The target is a VWA domain-containing protein from an unclassified Deinococcus, possibly represented here by a single domain.

Target sequence (residues cited without a prefix): PRFLLVLDGSRSMGPHAARLLRFAHALHLRSRRVEVYAFSTDLTRLTPYLRGAVPGAALTLPDLGGAWGGGTRIGDSLLRLAREERGRVTRDTAVLILSDGLDTGEPETLTRALRDLRARAGMLVWLSPLASLPGYQPVQRAVAAALPHLDAFLPAGSVRDLHALPGRLRQQKRPAVRG

Starting antibody Fv (heavy chain H: and light chain L:, each numbered sequentially): VH: EVQLVQSGAEVKKPGASVKVSCKASGYSFTFFRLYWVRQAPGQGLEWIGEIFGGADFTNFNEKFKSRATLTVDTSTSTAYLELSSLRSEDTAVYYCARLPPFDYWGQGTLVTVSS VL: DIQMTQSPSSLSASVGDRVTITCKASQNTGGHVAWFQQKPGKAPKGLIRSTDNLQSGVPSRFSGSGSGTDFTLTISSLQPEDFATYYCQQHYDPPWTFGQGTKVEIK

In silico complex, binder last:
């Protein structure tokens, strides 16, 4: 399958950004079928920058250009992705949204974006760095609005979480065995 | 190999409650949505509600919201549907399911409500 | 709530026939329509998601099309194992509503 990663570049994501960028870069190096975007107040395609990066190099959002660390408008950015990058979202695409969900935008805009992406994509997955924390509850406004429209909601708080991801997303045939 | 194995058939009187179990195996139960769908004899399919296995998040068809409770036991990877104040029209086969793109269904649990 | 209305409610067909089942939504679904197959005494099986996304393991004789409120499931050459009841479902806005079903029977 193809992967399309959308990284939340907001200020609250700062503690997670390097790990998520290294994951995105490592995945891109292993597959030609990986696109990477980042957002804060605007959407930027990072794939060309990652293609040029040396394997193992330390990466940060400032190193990849653009203004990062601003407020988060997850819904607006995902709508732009759905509308303007529609050739990169197909039934073979797993869309992975990497965000802590601390969005200040309108829930209705996010909902519309997720519906549009889900209709085109093979699957729509939210990866939360916070979901690995003990006692985590998905009460953030963006996450609550997103949950009805997601195929999966997974942790992304550690390297272990990220390494487990491909096995968790593998599509299953129905049913595998008839006695 | 994903499996969703449901509890056995139940016969209940009007006004009673029923609790149907759905034990999941073969996948990371806590990270995926599990749906509950029912089918009255000779009728179509009706969505009851849904729950993420590891998250404290549920969503219900308004028709059932006042009478239905969805819970999970993550240590056993088991989901539960409890339906209270049963009526004869609640007679149906109750399914737990993962829907596309992860399509997989339990075998169904017949609940019969009769006096 | 979005109502899904299927037609026909039943049909009779022979092996090899092209079968078409339609589903009309009461509101625009944005293409978020799935199709399920159910044989007597068995759980439903997902065939198609989001109008035309064929699920893994589903034969290529099944296809979906449509837009807006009007959607179609097509079986290009009916096989003996395809005699079943078919349901559409919208997955656009909760509650996730199903059509009433279309029974495909042997002629």
């Amino acid at each position: 399958p193809r992967f399309l990663l959308v990284l939340d570049g907001s200020r609250s994501m700062g503690p997670h950004a390097a790990r998520l960028l290294r994951f995105a870069h490592a995945l891109h190096l292993r597959s030609r079928r990986v696109e990477v975007y980042a957002f804060s107040t605007d959407l930027t395609r990072l794939t060309p920058y990652l293609r040029g990066a040396v394997p193992g190099a330390a990466l940060t959002l400032p190193d990849l250009g653009g203004a990062w660390g601003g407020g988060t408008r997850i819904g607006d950015s995902l709508l732009r992705l759905a509308r303007e990058e529609r050739g990169r979202v197909t039934r073979d695409t797993a869309v992975l949204i990497l965000s802590d969900g601390l969005d200040t935008g309108e829930p209705e805009t996010l909902t519309r974006a997720l519906r549009d992406l889900r209709a085109r994509a093979g699957m729509l997955v939210w990866l939360s760095p916070l979901a690995s924390l003990p006692g985590y509850q998905p009460v953030q406004r963006a996450v609550a609005a997103a949950l009805p429209h997601l195929d999966a909601f997974l942790p992304a708080g550690s390297v272990r979480d990220l390494h487990a991801l491909p096995g968790r997303l593998r599509q299953q045939k129905r049913p595998a065995v008839r006695g | 190999e994903v499996q969703l194995v449901q509890s056995g058939a139940e016969v209940k009187k009007p006004g009673a409650s029923v609790k149907v179990s759905c034990k999941a195996s073969g996948y990371s139960f806590t990270f995926f949505r599990l749906y509950w769908v029912r089918q009255a004899p000779g009728q179509g399919l009706e969505w009851i509600g849904e729950i993420f296995g590891g998250a404290d998040f549920t969503n219900f068809n308004e028709k059932f919201k006042s009478r239905a409770t969805l819970t999970v036991d993550t240590s056993t990877s088991t989901a539960y549907l409890e339906l209270s104040s049963l009526r004869s029209e609640d007679t149906a086969v109750y399914y737990c399911a993962r829907l596309p793109p992860f399509d997989y269904w339990g075998q169904g649990t017949l609940v019969t409500v009769s006096s | 709530d979005i109502q899904m209305t299927q037609s026909p409610s039943s049909l009779s067909a022979s092996v090899g026939d092209r079968v078409t089942i339609t589903c009309k939504a009461s509101q625009n679904t944005g293409g978020h329509v799935a199709w399920f197959q159910q044989k007597p005494g068995k759980a439903p099986k997902g065939l198609i998601r989001s109008t035309d996304n064929l699920q893994s393991g589903v034969p290529s004789r099944f296809s979906g099309s449509g837009s807006g409120t009007d959607f179609t499931l097509t079986i290009s050459s009916l096989q003996p194992e395809d005699f079943a009841t078919y349901y559409c479902q919208q997955h656009y806005d909760p509650p996730w509503t199903f059509g009433q079903g279309t029974k495909v029977e042997i002629k």

All structures and all statements about binding below come from computation, and none has been checked by experiment.

The first mutant combines H:F57Y in CDR-H2 with L:N53Y in CDR-L2 and is predicted to improve binding greatly over the starting design. H:Y57 rests against L147 just as the phenylalanine does. L:Y53 keeps the asparagine's contact with the loop residue R91 and adds a hydrogen bond to it, plausibly because tyrosine offers both a broad face and a far-reaching hydroxyl. The binder also shifts on the target: H:R33 gains a backbone-to-backbone hydrogen bond with D151, and H:F52 meets L150 and D151, while L:H32 and L:K45 lose contacts. Neither mutation is tested alone, so the gain belongs to the pair. This mutant becomes the incumbent.

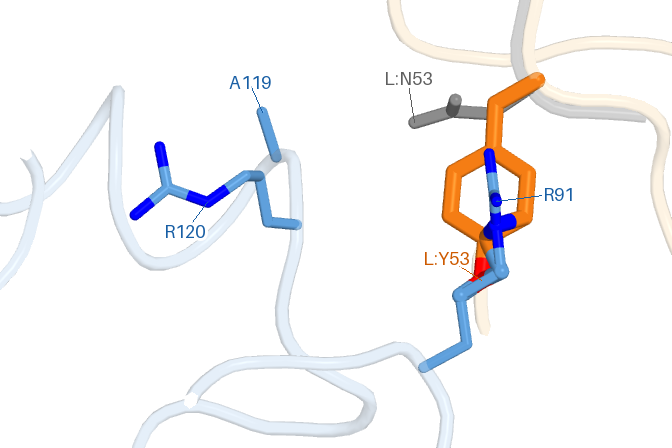
L:N53Y near target residues R91, A119 and R120, with the old binder laid onto the new pose; in the close-ups the old side chain is gray, the new one orange and the target's residues blue. Each close-up shows one of several predicted models, with close polar atoms joined by dashes; the text follows the consensus of the predictions, so the two can differ.

Pairing H:R33Y in CDR-H1 with H:F102Y in CDR-H3 is predicted to impair binding severely. In the incumbent, H:R33 hydrogen-bonds to the backbone of L147, P148 and L150, where a helix gives way to a loop, and H:F102 lies against M123, D151 and Q171. The mutant cannot be placed reliably on the target, so its contacts are unknown. Losing the arginine's hydrogen bonds is a likely cause, although the added hydroxyl at H:102 may contribute. The incumbent stays.

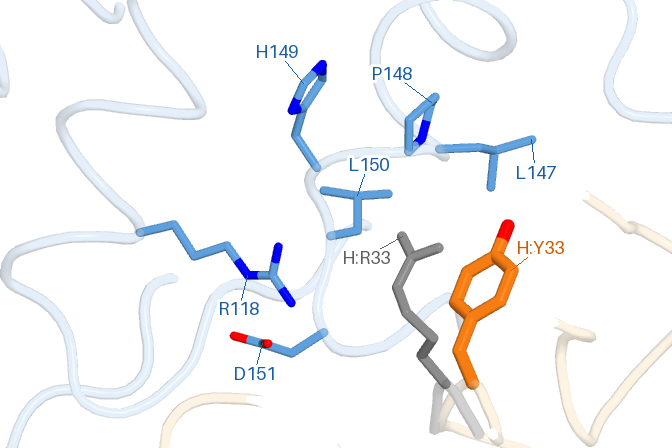
H:R33Y beside R118, L147, P148, H149, L150 and D151, with the mutant laid onto the earlier design's pose.

A large predicted impairment of binding follows from H:R33L together with L:Y92W in CDR-L3, and both are dropped. Again no dependable arrangement of the complex emerges. Leucine has no side-chain donors for the backbone carbonyls that H:R33 engages. Tryptophan replaces a tyrosine that both touches and hydrogen-bonds to the helix residue R115, but its effect cannot be separated from that of the heavy-chain mutation.

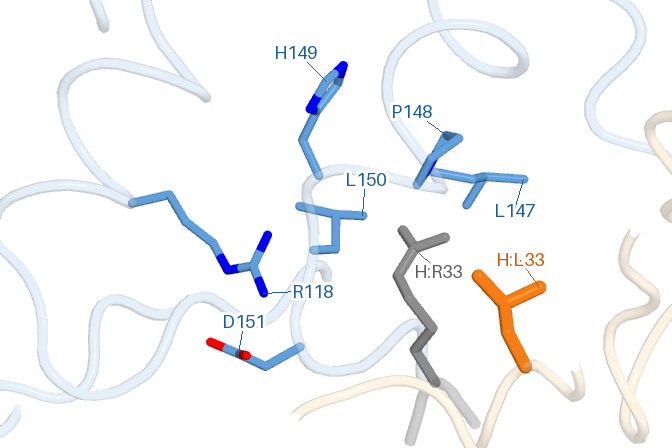
H:R33L with target residues R118, L147, P148, H149, L150 and D151.

L:H32Y, in CDR-L1, is predicted to impair binding strongly. The histidine simply leans on R115, whereas the tyrosine also touches A119 and hydrogen-bonds to D116 and to the backbone of R115 and D116. L:H91 gains a hydrogen bond to R118 as well, but H:R33 loses its backbone pairing with D151. The richer local contacts do not explain the result; one possibility is that fitting a larger ring against this helix disturbs the heavy chain's hold. The histidine is retained.

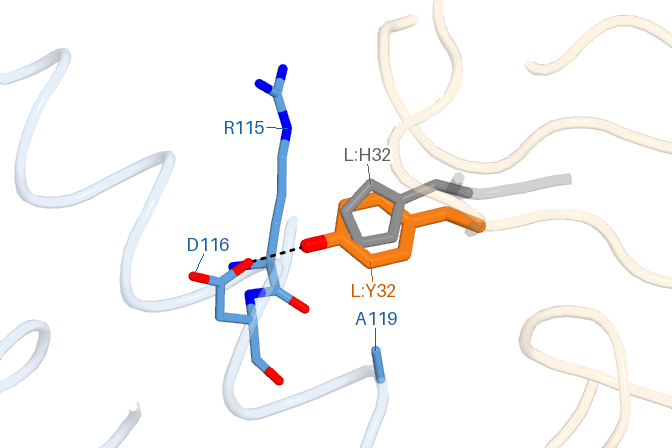
L:H32Y with target residues R115, D116 and A119.

At the base of CDR-H3, H:R98Y is predicted to impair binding. The arginine hydrogen-bonds to Q171 in the target's C-terminal loop, while the tyrosine only grazes Q172. H:S28 also loses contact with R168, although L:S50 gains a hydrogen bond to the A119 backbone. A flexible donor seems to suit this polar loop better than a rigid ring, and the incumbent is unchanged.

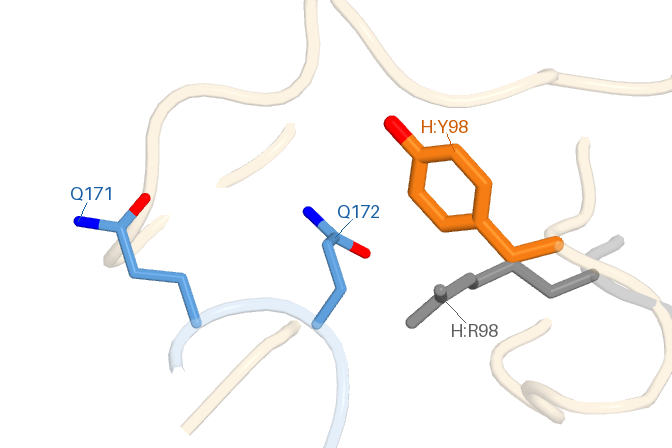
H:R98Y with target residues Q171 and Q172.

H:G54S, in CDR-H2, is predicted to improve binding. Glycine makes no lasting contact here, but serine hydrogen-bonds to the backbone of F153, a strand residue that already pairs with the backbone of H:F31. A small hydroxyl side chain appears to satisfy a free backbone group without crowding the strand. Elsewhere, H:V2 pairs with the Q172 backbone, H:P101 meets G122 and L:S50 bonds to the A119 backbone, while L:Y92 loses its side-chain hydrogen bond to R115. This mutant is the new incumbent, with H:F57Y and L:N53Y carried along.

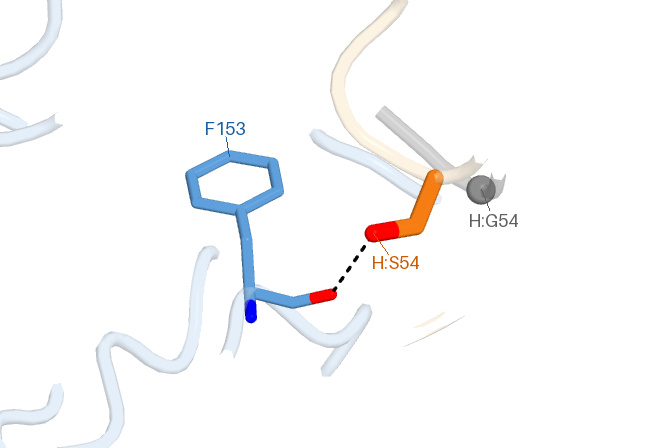
H:G54S with target residue F153.

The CDR-H1 double mutant H:Y27L and H:Y35Q is predicted to impair binding substantially and is set aside. H:Y27 only brushes R170 and Q171, and the leucine settles against Q172 instead. H:Y35 hydrogen-bonds to R118, whereas the shorter glutamine finds no stable partner. Q172 gains contacts with H:F32 and H:R98 but loses its backbone pairing with H:V2 and H:G26, and H:S28 leaves R168. The rearranged C-terminal loop, the lost bond to R118 or both could be responsible.

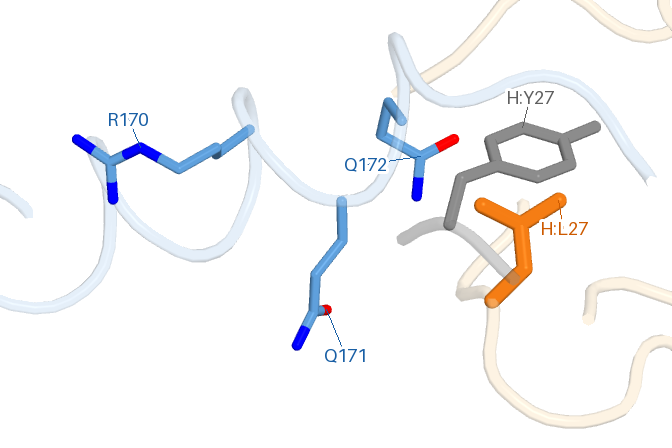
H:Y27L with target residues R170, Q171 and Q172.

With H:P101W in CDR-H3, binding is predicted to be greatly impaired. Proline fits against G122 and D151. Tryptophan hydrogen-bonds to the G122 backbone and touches Q171, but it gives up D151 and the binder shifts. The light chain gains contacts, including a salt bridge from L:D52 to R91, while H:V2 and H:G26 release Q172 and H:S28 releases R168. The site probably has too little room for a large ring, and the proline remains.

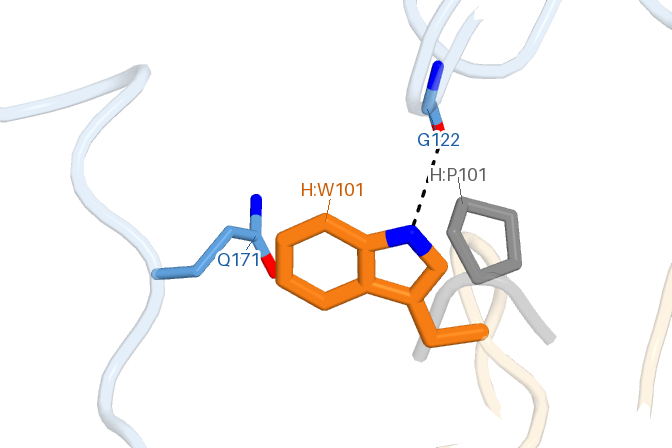
H:P101W near G122 and Q171, with the old binder laid onto the new pose.

Changing CDR-L2 with L:S50P and L:Y53M is predicted to impair binding. Proline still touches A119 but cannot donate the serine's hydrogen bond to its backbone. In the incumbent, L:Y53 now lies against R91, A119 and R120 and hydrogen-bonds to the backbone of R91 and R120; methionine keeps only the contact with R91. L:R49 gains a bond to R91, but the backbone pairing with Q172 and the contact of H:F102 with M123 disappear. Both mutations remove a hydroxyl, which suggests that this helix end favors donors, though their shares are unresolved. Neither is kept.

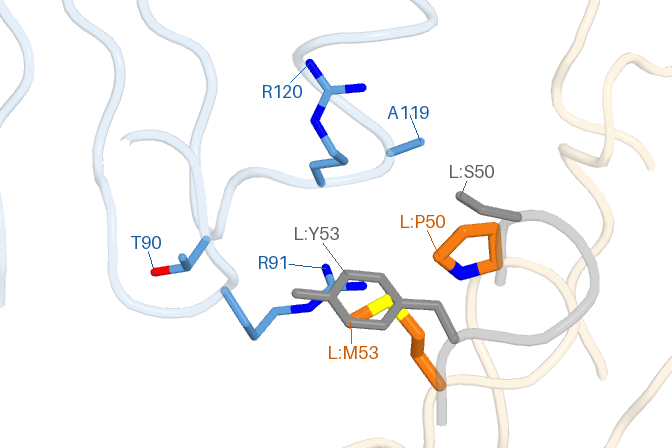
L:Y53M and L:S50P with target residues T90, R91, A119 and R120.

L:Y92R is predicted to leave binding essentially unchanged. Like the tyrosine, the arginine lies against R115 and hydrogen-bonds to it through its own backbone, now with two positive charges close together. L:R49 adds a bond to the A119 backbone. Because the main chain supplies the hydrogen bond at L:92, the side chain may matter little. The incumbent stands.

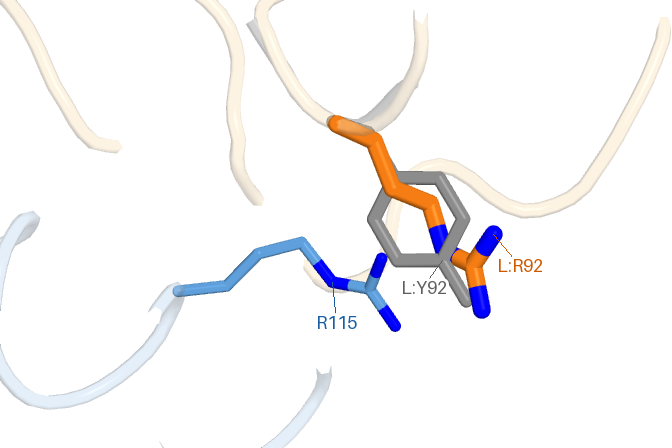
L:Y92R with target residue R115.

For H:F52R in CDR-H2 combined with the framework mutation L:R49G, the prediction is a severe impairment of binding. H:F52 covers L147, L150, D151 and A152, a largely nonpolar patch that is probably a poor home for a charge. L:R49 hydrogen-bonds to the backbone of R118, R120 and A121, which glycine has no side chain to reach. The mutant yields no trustworthy binding mode, and either change could account for that. Both are discarded.

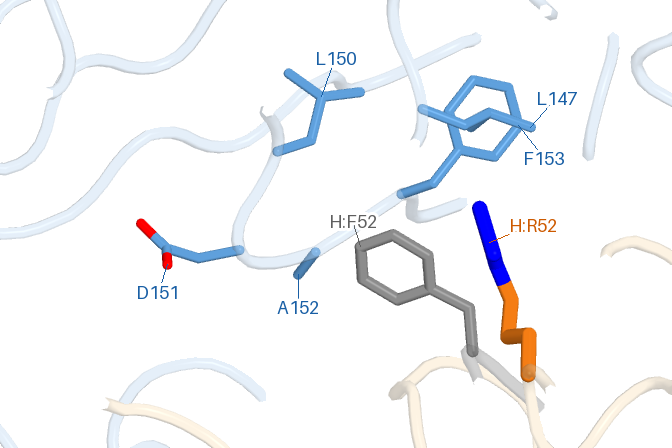
H:F52R with target residues L147, L150, D151, A152 and F153.

H:P101Y with L:Y53R is predicted to impair binding heavily, leaving the incumbent in place. H:Y101 only skims G122, M123 and D151, in keeping with the poor fit inferred for tryptophan. L:R53 bonds to the A119 backbone, but it loses the tyrosine's bonds to R91 and R120 and puts a positive charge beside R91. Despite new contacts from L:H32 and L:S56, the backbone pairing with Q172 is lost, as is the contact of H:F32 with M123. Bulk and charge repulsion are both plausible causes.

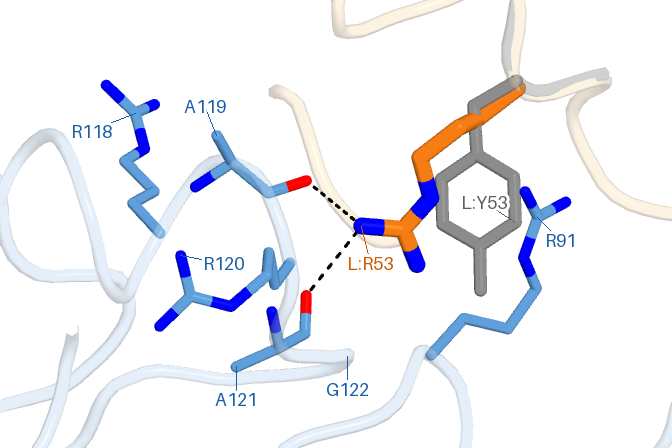
L:Y53R near R91, R118, A119, R120, A121 and G122, with the old binder laid onto the new pose.

On its own, H:R33V is predicted to impair binding drastically, and it is not adopted. As with tyrosine and leucine here, the binder finds no reliable placement, but this time no second mutation is involved. None of these replacements can reproduce the guanidinium's hydrogen bonds to the backbone of L147, P148 and L150. That network appears to anchor the interface and to outweigh any repulsion from nearby R118.

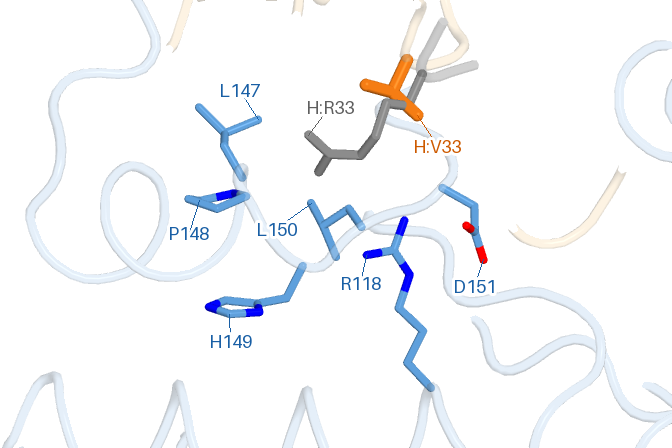
H:R33V with target residues R118, L147, P148, H149, L150 and D151.

Predicted binding is about the same with L:D93S in CDR-L3. The aspartate forms a salt bridge with R115, which the serine hardly reaches, and L:R49 picks up a bond to the A119 backbone. The bridge may be worth little, as is common when water competes for both charges, or the new bond may offset its loss. The aspartate is kept.

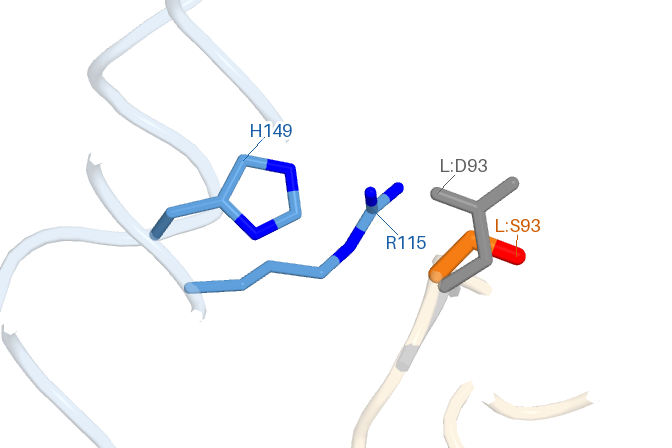
L:D93S with target residues R115 and H149.

H:S28G in CDR-H1 and H:D56G in CDR-H2 together make no appreciable difference to predicted binding. The contact of H:S28 with R168 fades to a faint approach to R168 and R170, and the hydrogen bond from H:D56 to Q137 vanishes. Both interactions seem peripheral, and the incumbent is retained.

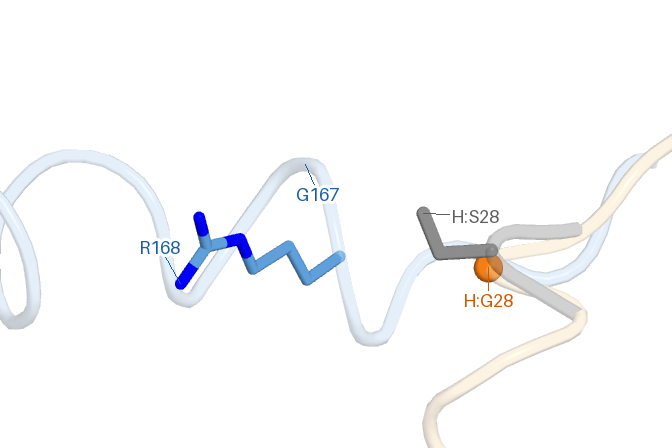
H:S28G with target residues G167 and R168.

The best design overall carries H:G54S, H:F57Y and L:N53Y. Its interface is modelled with confidence, and it is predicted to bind far better than the starting design.

Final sequence: VH: EVQLVQSGAEVKKPGASVKVSCKASGYSFTFFRLYWVRQAPGQGLEWIGEIFGSADYTNFNEKFKSRATLTVDTSTSTAYLELSSLRSEDTAVYYCARLPPFDYWGQGTLVTVSS VL: DIQMTQSPSSLSASVGDRVTITCKASQNTGGHVAWFQQKPGKAPKGLIRSTDYLQSGVPSRFSGSGSGTDFTLTISSLQPEDFATYYCQQHYDPPWTFGQGTKVEIK

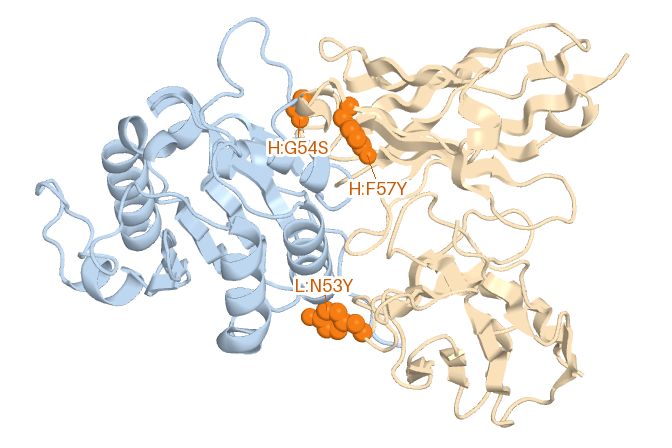
The whole final complex, with the target in pale blue, the binder in pale orange and the side chains that differ from the start as orange spheres.

The predictions favor a binder that hydrogen-bonds to this target's exposed backbone. The clearest requirement is arginine at H:33, facing L147, P148 and L150. A small hydroxyl at H:54 helps at the F153 strand, and a flexible donor at H:98 suits Q171. Compact proline is preferred at H:101, against G122 and D151, and the backbone pairing of H:V2 and H:G26 with Q172 is lost in several mutants with weaker predicted binding.

On evidence from paired mutations only, the predictions also favor aromatic rings at H:52 and H:57 around L147, tyrosine at H:35 toward R118, and donors for the region around R91 and R118 to A121: arginine at L:49, serine at L:50 and tyrosine at L:53. L:92, L:93, H:28 and H:56 appear more tolerant. The changes to avoid are hydrophobic or aromatic replacements for H:R33, large rings at H:101, and tyrosine at H:98 or L:32, even where a substitution adds local contacts.